Substitutions in an antibody Fv designed against a Halalkalicoccus zinc finger protein

The target was a small CPxCG-related zinc finger protein from Halalkalicoccus. Its site combined an acidic loop with hydrophobic side chains on neighbouring loops and strands. All structures and outcomes here came from comparing computed predictions, and none was measured.

Target sequence: MPTYALTPIEDLGIEIDRDDPEITILVGEPDMESFVEGGGDTTYVCGDCGATILKDVERGAIGNLGFECIGCGTVLYLPAHDD

Starting Fv: VH: EVKLHQSGAELVNPGASVKISCKAPGYTFTNNNIEWVKQRPGHGLEWIGEIDLKNGKANYNEKFKDKATFTADTSSNTAYMQLSSLTSDDSAVYYCAKPMFHYWGQGTTVTVSS VL: DIELTQSPSSMYASLGERVTITCKASQDIKKGLNWFQQKPGKSPKTLIYHTDKLMDGVPSRFSGSGSGQDYSLIISSLEFEDMGIYYCLQLFLFPRTFGGGTKLELK

Predicted starting complex, target first:
């Protein structure tokens, strides 16, 4: 079961702007364990705090998106090309 | 205003290939992915896939993986889509769009002659 | 694939009328939804991104709302230039998928 750490978006040189139409940043609900669970064998965690962002997903089923970590609030990026 | 410019309409024979271009403005984008979409009357809109203009990596809709091939020319900010083994089902208007679909190109009509 | 069901598929409305178009997703799409308009013979024009954010240059009579599986596009007071087909589009999972469209015609 591979596990990958998502890179904080600012470490990729991308300025955080929630009103930028070129980047959609998903924000989790309180008490949410992950944004997606199931469909595959790949888990993505926050590169800053280790909280689970996507659990047991199909690799390549989701991407070209930002995620706000529920655990620490860091904005993370998942590229489209993760095939 | 940021505009995408697509290459002109194509009339092609069955079994041939066609290559459509999509030129983006010459500035650095926050998100470098260009989207490709097919529109036919009665079949709605279908996402073909996307290509990152910076690194050339593509992500295809499985339905189109044997039909479409994306390439990119980073120096000219131009994305290309090649459609192969054309049939009448490939006759459509093809759009490119900027990331997250906030701006769309003008469309390229491909007509496969019968 | 995530299925988007738009309602209604077509409608007639009068100038000045409040119009509501809905888009229901087959699963929670985490507000990853855009709305765009397409007029006859023209390319699409995005109106709303990320559920409720208005693109620059789009009149304030347009608004969006929703969460989970249920999303709406609202035109507060219909104008002649609003005729066309309206589509929703989800950006949460690959492949990106579109609603079937809502054709808006003037009475």
């Amino acid at each position: 079961m591979p596990t990958y750490a998502l890179t904080p978006i600012e470490d990729l040189g991308i300025e955080i702007d929630r009103d930028d139409p070129e980047i959609t940043i998903l924000v989790g609900e309180p008490d949410m364990e992950s944004f997606v669970e199931g469909g595959g064998d790949t888990t993505y965690v926050c590169g800053d705090c280790g909280a689970t962002i996507l659990k047991d997903v199909e690799r390549g089923a989701i991407g070209n998106l930002g995620f706000e970590c529920i655990g620490c609030g860091t904005v993370l990026y998942l590229p489209a090309h993760d095939d | 205003e940021v505009k995408l410019h697509q290459s002109g309409a194509e009339l092609v024979n069955p079994g041939a290939s066609v290559k459509i271009s999509c030129k983006a403005p010459g500035y650095t984008f926050t998100n470098n992915n260009i989207e490709w979409v097919k529109q036919r009357p009665g079949h709605g809109l279908e996402w073909i896939g996307e290509i990152d203009l910076k690194n050339g990596k593509a992500n295809y809709n499985e339905k189109f993986k044997d039909k479409a091939t994306f390439t990119a020319d980073t120096s000219s900010n131009t994305a290309y889509m090649q459609l192969s083994s054309l049939t009448s089902d490939d006759s459509a208007v093809y759009y490119c769009a900027k990331p997250m679909f906030h701006y769309w190109g003008q469309g390229t009509t491909v007509t496969v002659s019968s | 694939d995530i299925e988007l069901t738009q309602s209604p598929s077509s409608m007639y409305a009068s100038l000045g009328e409040r119009v509501t178009i809905t888009c229901k997703a087959s699963q929670d799409i985490k507000k990853g939804l855009n709305w765009f308009q397409q007029k006859p013979g023209k390319s699409p024009k995005t109106l709303i991104y990320h559920t409720d954010k208005l693109m620059d240059g789009v009149p304030s009579r347009f608004s969006g709302s929703g969460s989970g599986q249920d999303y709406s596009l609202i035109i507060s007071s219909l104008e002649f230039e609003d005729m066309g087909i309206y589509y929703c589009l989800q950006l949460f999972l690959f492949p990106r998928t579109f609603g079937g469209g809502t054709k808006l015609e003037l009475k």

Numbering runs sequentially along each chain, without an antibody scheme. Antibody residues are marked heavy-chain or light-chain, and unmarked numbered residues belong to the target. Each variant was built on the running best, initially the starting Fv, and its substitutions were carried forward only where stated.

The first variant combined heavy-chain Asn55Gln and His102Leu with light-chain Tyr49Leu. The asparagine had grazed His81, the histidine had rested on Pro21 and Glu22, and the framework tyrosine had covered Asp19 and Pro21, hydrogen-bonding to the Asp19 backbone. The modelled interface deteriorated sharply, leaving no reliable pose. Leucine cannot make the tyrosine's bond, which may have contributed.

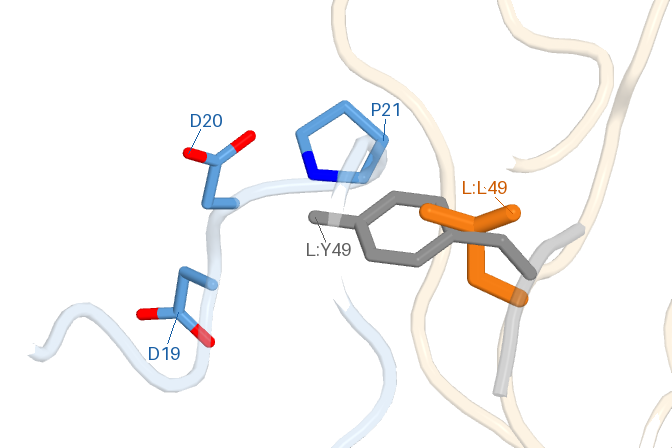
Light-chain Tyr49Leu is overlaid on the earlier pose near Asp19, Asp20 and Pro21, with the old side chain gray, the new orange and the target blue. Here and below, any dashes link polar atoms that lie close in one sampled model; the text goes by what most predictions agree on, which may be fewer bonds.

Next came heavy-chain Asn59Ser, at the edge of Ala80, and light-chain Phe92Tyr, where the CDR-L3 ring had lain against Leu26, Val36 and Ile62. The interface deteriorated greatly in the model, and the Fv could not be placed confidently. A hydroxyl may have been costly among those hydrophobic residues.

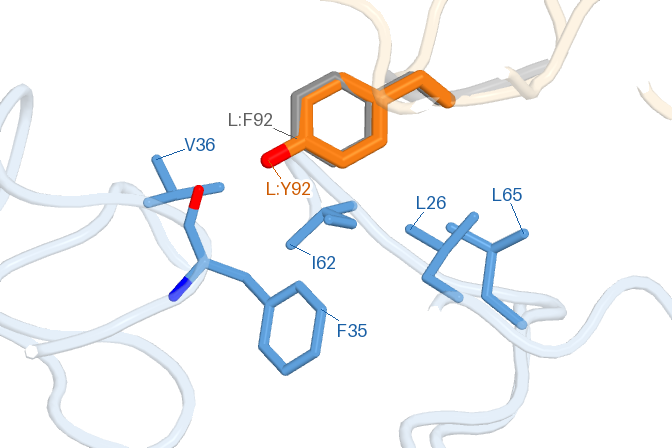
Light-chain Phe92Tyr is overlaid on the earlier pose near Leu26, Val36 and Ile62.

Heavy-chain Lys57Ile and His102Tyr were tried with light-chain Leu91Val. The lysine had contacted His81, the histidine Pro21 and Glu22, and the leucine, faintly, Leu65. Again the modelled interface deteriorated badly, with no trustworthy structure to show why.

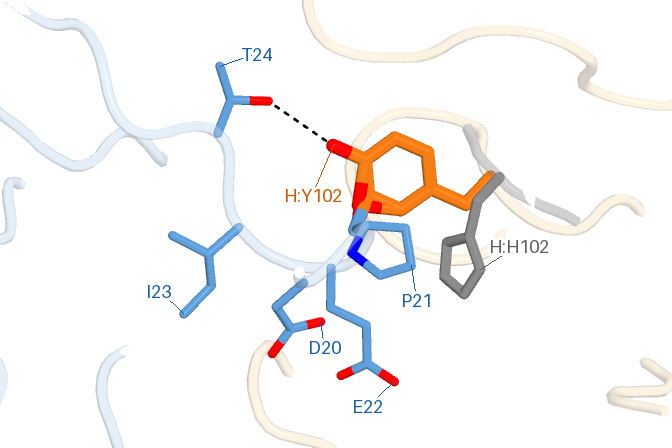
Heavy-chain His102Tyr is shown beside Pro21 and Glu22.

Heavy-chain Pro99Gly replaced a CDR-H3 proline that only brushed Pro21 and Glu22. The modelled interface deteriorated. Glycine was equally peripheral, while nearby contacts shifted, so added loop flexibility was a possible cause.

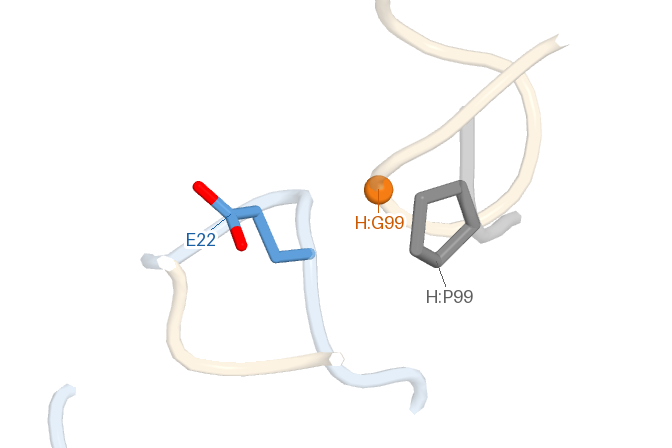
Heavy-chain Pro99Gly appears next to Glu22.

Heavy-chain Thr30Lys and His102Asn came with light-chain Leu93Tyr. The CDR-H1 threonine had hydrogen-bonded to Asp20 and Glu22, the histidine had met Pro21 and Glu22, and the leucine had touched Ile62. The modelled interface improved, making this the running best. Lysine formed a salt bridge with Asp20 and reached Ile14, asparagine bonded to the Pro21 backbone, and tyrosine stayed on Ile62. A positive charge plausibly suited the acidic loop, although no substitution was isolated.

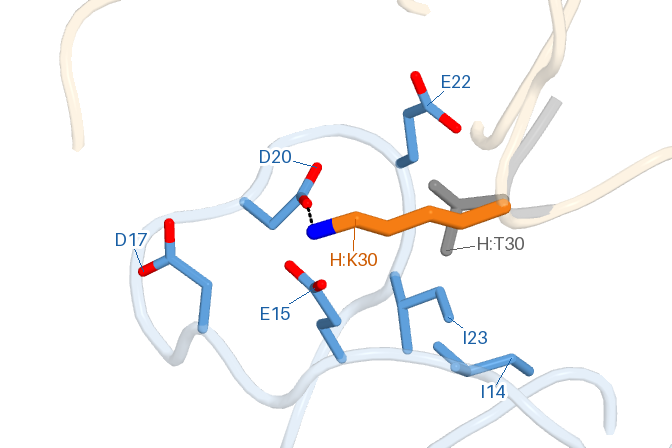
Heavy-chain Thr30Lys is drawn with Ile14, Asp20, Glu22 and Ile23.

Light-chain His50Val and Phe94Tyr followed. The histidine had leaned on Thr24, while the phenylalanine had spanned Ala61 to Gly63 and Ala80, with a backbone-to-backbone hydrogen bond to Ala61. This pair improved the modelled interface and was kept. Valine retained Thr24, which light-chain Leu91 now also reached, and tyrosine preserved the Ala61 bond. The smaller valine may have allowed a closer fit, but either change could have been responsible.

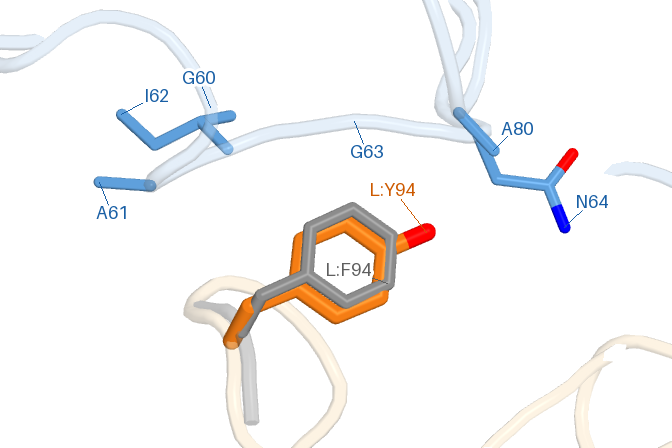
Light-chain Phe94Tyr is shown with Ala61, Ile62, Gly63 and Ala80.

Light-chain Lys53Gly removed a CDR-L2 side chain that had formed a salt bridge with Asp19 and bonded to the Arg18 backbone. The predicted interface deteriorated. Glycine made no lasting contact, suggesting that the lysine's polar interactions mattered.

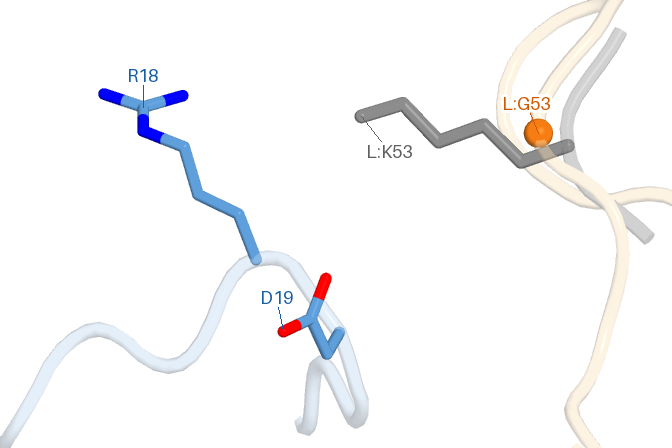
Light-chain Lys53Gly appears beside Arg18 and Asp19.

In CDR-H3, heavy-chain Met100Asn replaced a methionine lying against Ile23, Thr24 and Asn64. The modelled interface improved, and the substitution joined the running best. Asparagine hydrogen-bonded to Thr24, and heavy-chain Pro99 settled against Glu22. A compact amide probably suited this partly polar spot better than a long hydrophobic chain.

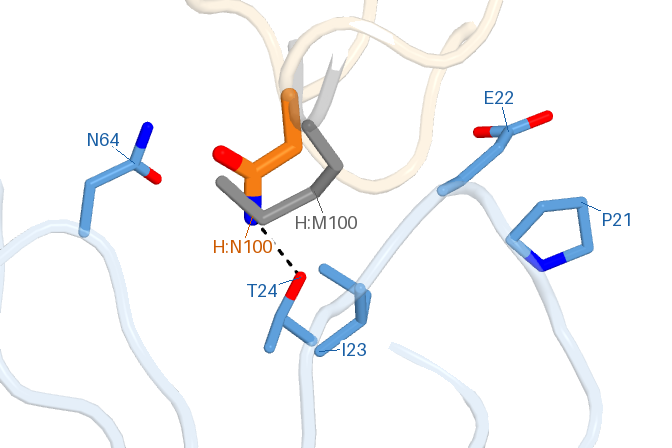
Heavy-chain Met100Asn is drawn with Ile23, Thr24 and Asn64.

Heavy-chain Asn33Lys altered a residue in marginal contact with Asn64, Tyr77 and Ala80. The modelled interface deteriorated. Although the lysine reached Asn64 and paired with Asp83, heavy-chain Lys30 lost its Asp20 salt bridge and heavy-chain Asn31 its bond to the Glu22 backbone. The new charge pair apparently did not repay those losses.

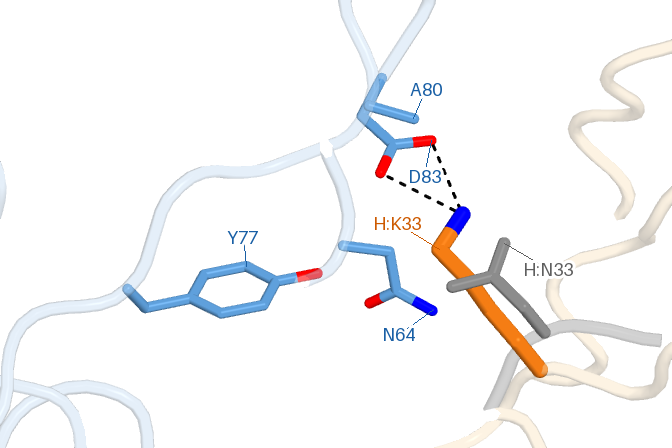
Heavy-chain Asn33Lys is shown with Asn64, Tyr77, Ala80 and Asp83.

Light-chain Tyr93Met exchanged the ring on Ile62 for a flexible chain. A large deterioration of the modelled interface followed. Methionine still touched Ile62, but the same heavy-chain bonds to Asp20 and Glu22 disappeared. The ring may have helped orient the Fv, though local contacts did not explain so large an effect.

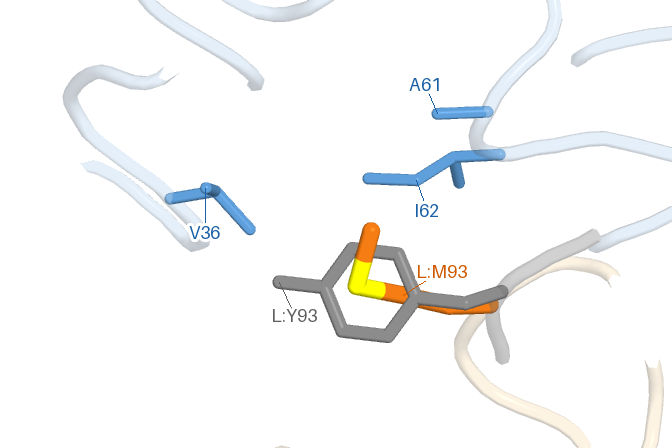
Light-chain Tyr93Met appears near Val36, Ala61 and Ile62.

Heavy-chain Pro99Glu and light-chain Tyr93Gln changed residues resting on Glu22 and Ile62, respectively. The modelled interface deteriorated steeply. Glutamate sat close to the similarly charged Glu22, glutamine let go of Ile62, and light-chain Phe92 lost Leu65 and Phe67. Repulsion and poorer hydrophobic packing could both have contributed.

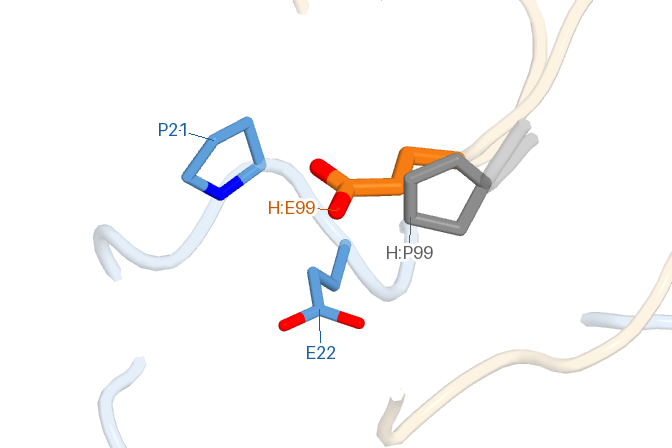
Heavy-chain Pro99Glu is drawn beside Pro21 and Glu22.

Heavy-chain Asn31Ser was paired with light-chain Gly32Arg. The asparagine had touched Ile23 and bonded to Asn64 and the Glu22 backbone, while the glycine had scarcely reached Leu26. The modelled interface deteriorated severely, and no dependable pose emerged. Serine may have been too short for those bonds, or arginine too large and charged to sit beside Leu26.

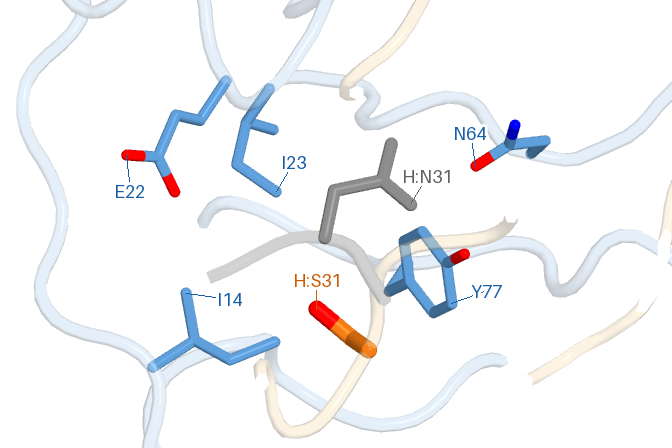
Heavy-chain Asn31Ser is overlaid on the earlier pose near Glu22, Ile23 and Asn64.

Heavy-chain Pro99Gly returned alongside heavy-chain Asn102Leu. The proline had contacted Glu22, and the asparagine had bonded to the Pro21 backbone. The modelled interface was essentially unchanged. Glycine only skimmed Glu22 and leucine touched Pro21 without the bond, but heavy-chain Lys98 gained a salt bridge to Glu22, perhaps offsetting the losses. Neither substitution was kept.

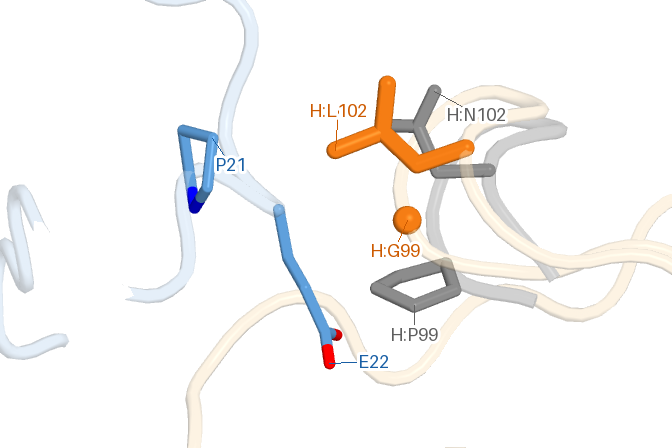
Heavy-chain Asn102Leu and Pro99Gly are shown with Pro21 and Glu22.

Light-chain Phe92Arg replaced the ring now surrounded by Leu26, Val36, Ile62, Leu65 and Phe67. With this change alone, the modelled interface deteriorated drastically and lacked a credible pose. The likely reason was the cost of burying a charge in a hydrophobic pocket.

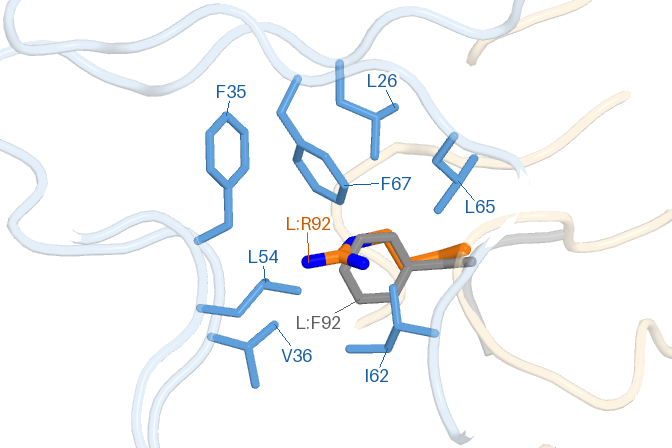
Light-chain Phe92Arg is overlaid on the earlier pose among Leu26, Val36, Ile62, Leu65 and Phe67.

Another variant joined heavy-chain Pro99Gly, at the Glu22 contact, with light-chain Gly32Val, at the fringe of Leu26. The modelled interface improved, and both entered the running best. The CDR-L1 valine nestled against Thr24 and Leu26, the new glycine made little contact, and heavy-chain Asn100 switched its bond from Thr24 to the Pro21 backbone. Since the glycine had not helped earlier, space filling by valine seemed the likelier cause, though it was never tested alone.

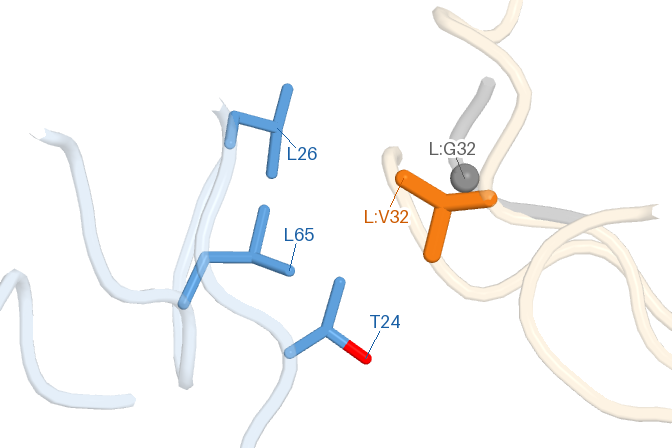
Light-chain Gly32Val appears with Thr24, Leu26 and Leu65.

Heavy-chain Asn100Phe was combined with light-chain Tyr49Ala and Tyr93Lys. The old residues had, respectively, bonded to the Pro21 backbone, covered Asp19 to Pro21, and contacted Ala61 and Ile62. The predicted interface deteriorated greatly. Phenylalanine met Glu22, Thr24 and Asn64 without hydrogen bonding, alanine hardly reached Pro21, and lysine kept only Ile62. Light-chain Lys53 also lost its salt bridge, so a looser hold on the acidic loop was a plausible cause.

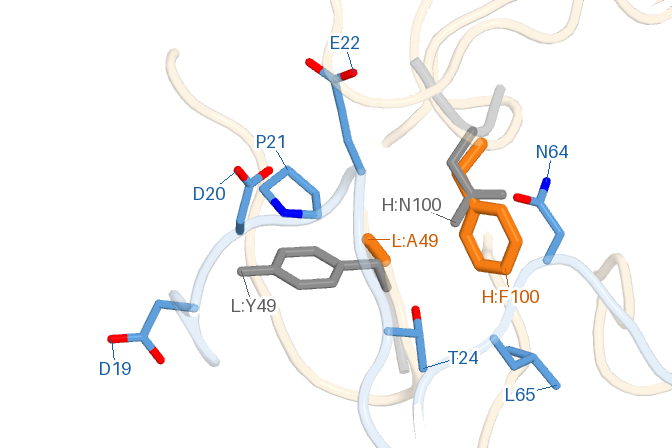
Heavy-chain Asn100Phe and light-chain Tyr49Ala are drawn with Asp19, Pro21, Glu22, Thr24 and Asn64.

Heavy-chain Asn33Leu accompanied light-chain Phe92Tyr and Tyr94Phe. The asparagine had grazed Asn64, Ala80 and His81, the phenylalanine had filled the hydrophobic pocket, and the tyrosine had lain along Ala61 to Gly63. The modelled interface deteriorated sharply. Leucine contacted Asn64 and Ala80, and light-chain Phe94 kept its predecessor's contacts, but light-chain Tyr92 lost Val36 and Phe67. This again suggested, without proving, that the pocket disfavored a hydroxyl.

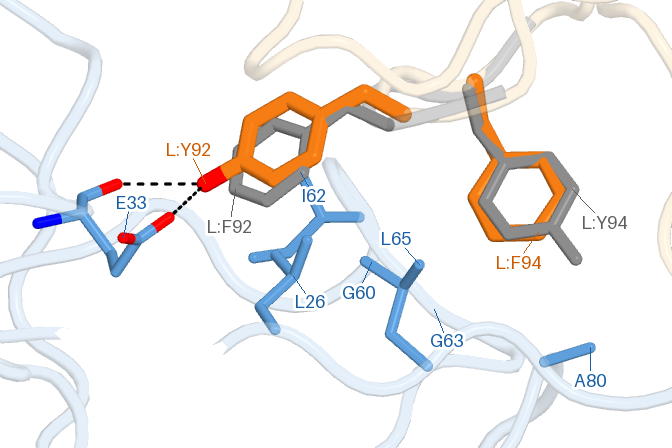
Light-chain Phe92Tyr and Tyr94Phe are shown with Leu26, Ile62, Gly63 and Leu65.

Heavy-chain Asn100Val and light-chain Arg96Asp replaced side chains bonded to the backbones of Pro21 and Gly63, respectively. In the model, the interface deteriorated badly. Valine touched Glu22 and Ile23, aspartate found no stable partner, and light-chain Tyr49 and Lys53 lost their bonds to the target backbone. Removing hydrogen-bond donors and adding negative charge against an acidic target may both have hurt.

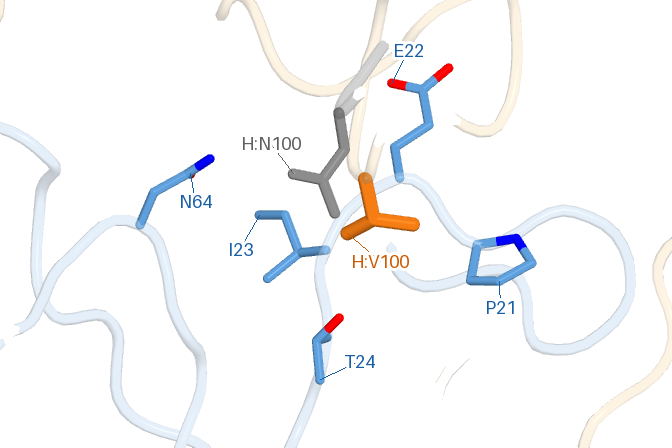
Heavy-chain Asn100Val appears beside Pro21, Glu22 and Ile23.

The best design overall carried heavy-chain Thr30Lys, Pro99Gly, Met100Asn and His102Asn, with light-chain Gly32Val, His50Val, Leu93Tyr and Phe94Tyr. Its interface was confidently predicted and greatly improved over the start.

Final Fv: VH: EVKLHQSGAELVNPGASVKISCKAPGYTFKNNNIEWVKQRPGHGLEWIGEIDLKNGKANYNEKFKDKATFTADTSSNTAYMQLSSLTSDDSAVYYCAKGNFNYWGQGTTVTVSS VL: DIELTQSPSSMYASLGERVTITCKASQDIKKVLNWFQQKPGKSPKTLIYVTDKLMDGVPSRFSGSGSGQDYSLIISSLEFEDMGIYYCLQLFYYPRTFGGGTKLELK

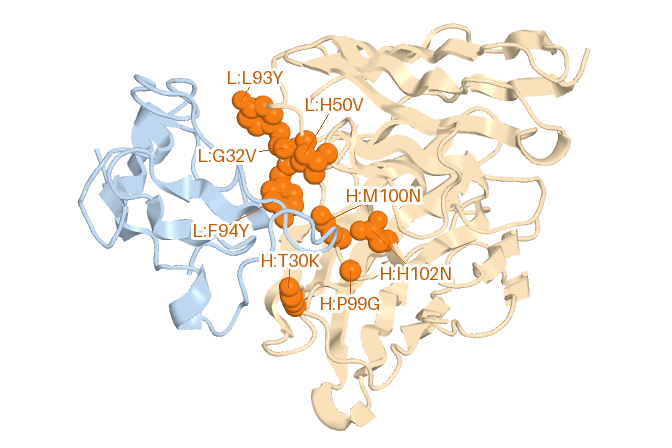
The final complex is shown with the target pale blue, the Fv pale orange and the substituted side chains as orange spheres.

Along the acidic loop, the predictions favored positive charges and hydrogen-bond donors: heavy-chain Lys30 at Asp20, light-chain Lys53 at Asp19, and heavy-chain Asn31, Asn100 and Asn102 at the backbone of Pro21 and Glu22, with light-chain Tyr49 lying across the loop. On the hydrophobic side, they favored light-chain Phe92 in the pocket, aromatic rings at light-chain positions 93 and 94 around Ile62, and compact valines at light-chain positions 32 and 50 near Thr24. Light-chain Arg96 at Gly63 and heavy-chain Lys57 at His81 and Asp83 added polar contacts. Several of these preferences rested only on grouped substitutions.

The changes to avoid, on these predictions, were charge or a hydroxyl in the hydrophobic pocket, an acidic residue beside Glu22, loss of the ring at light-chain position 93, and new contacts gained at the expense of existing bonds to the acidic loop.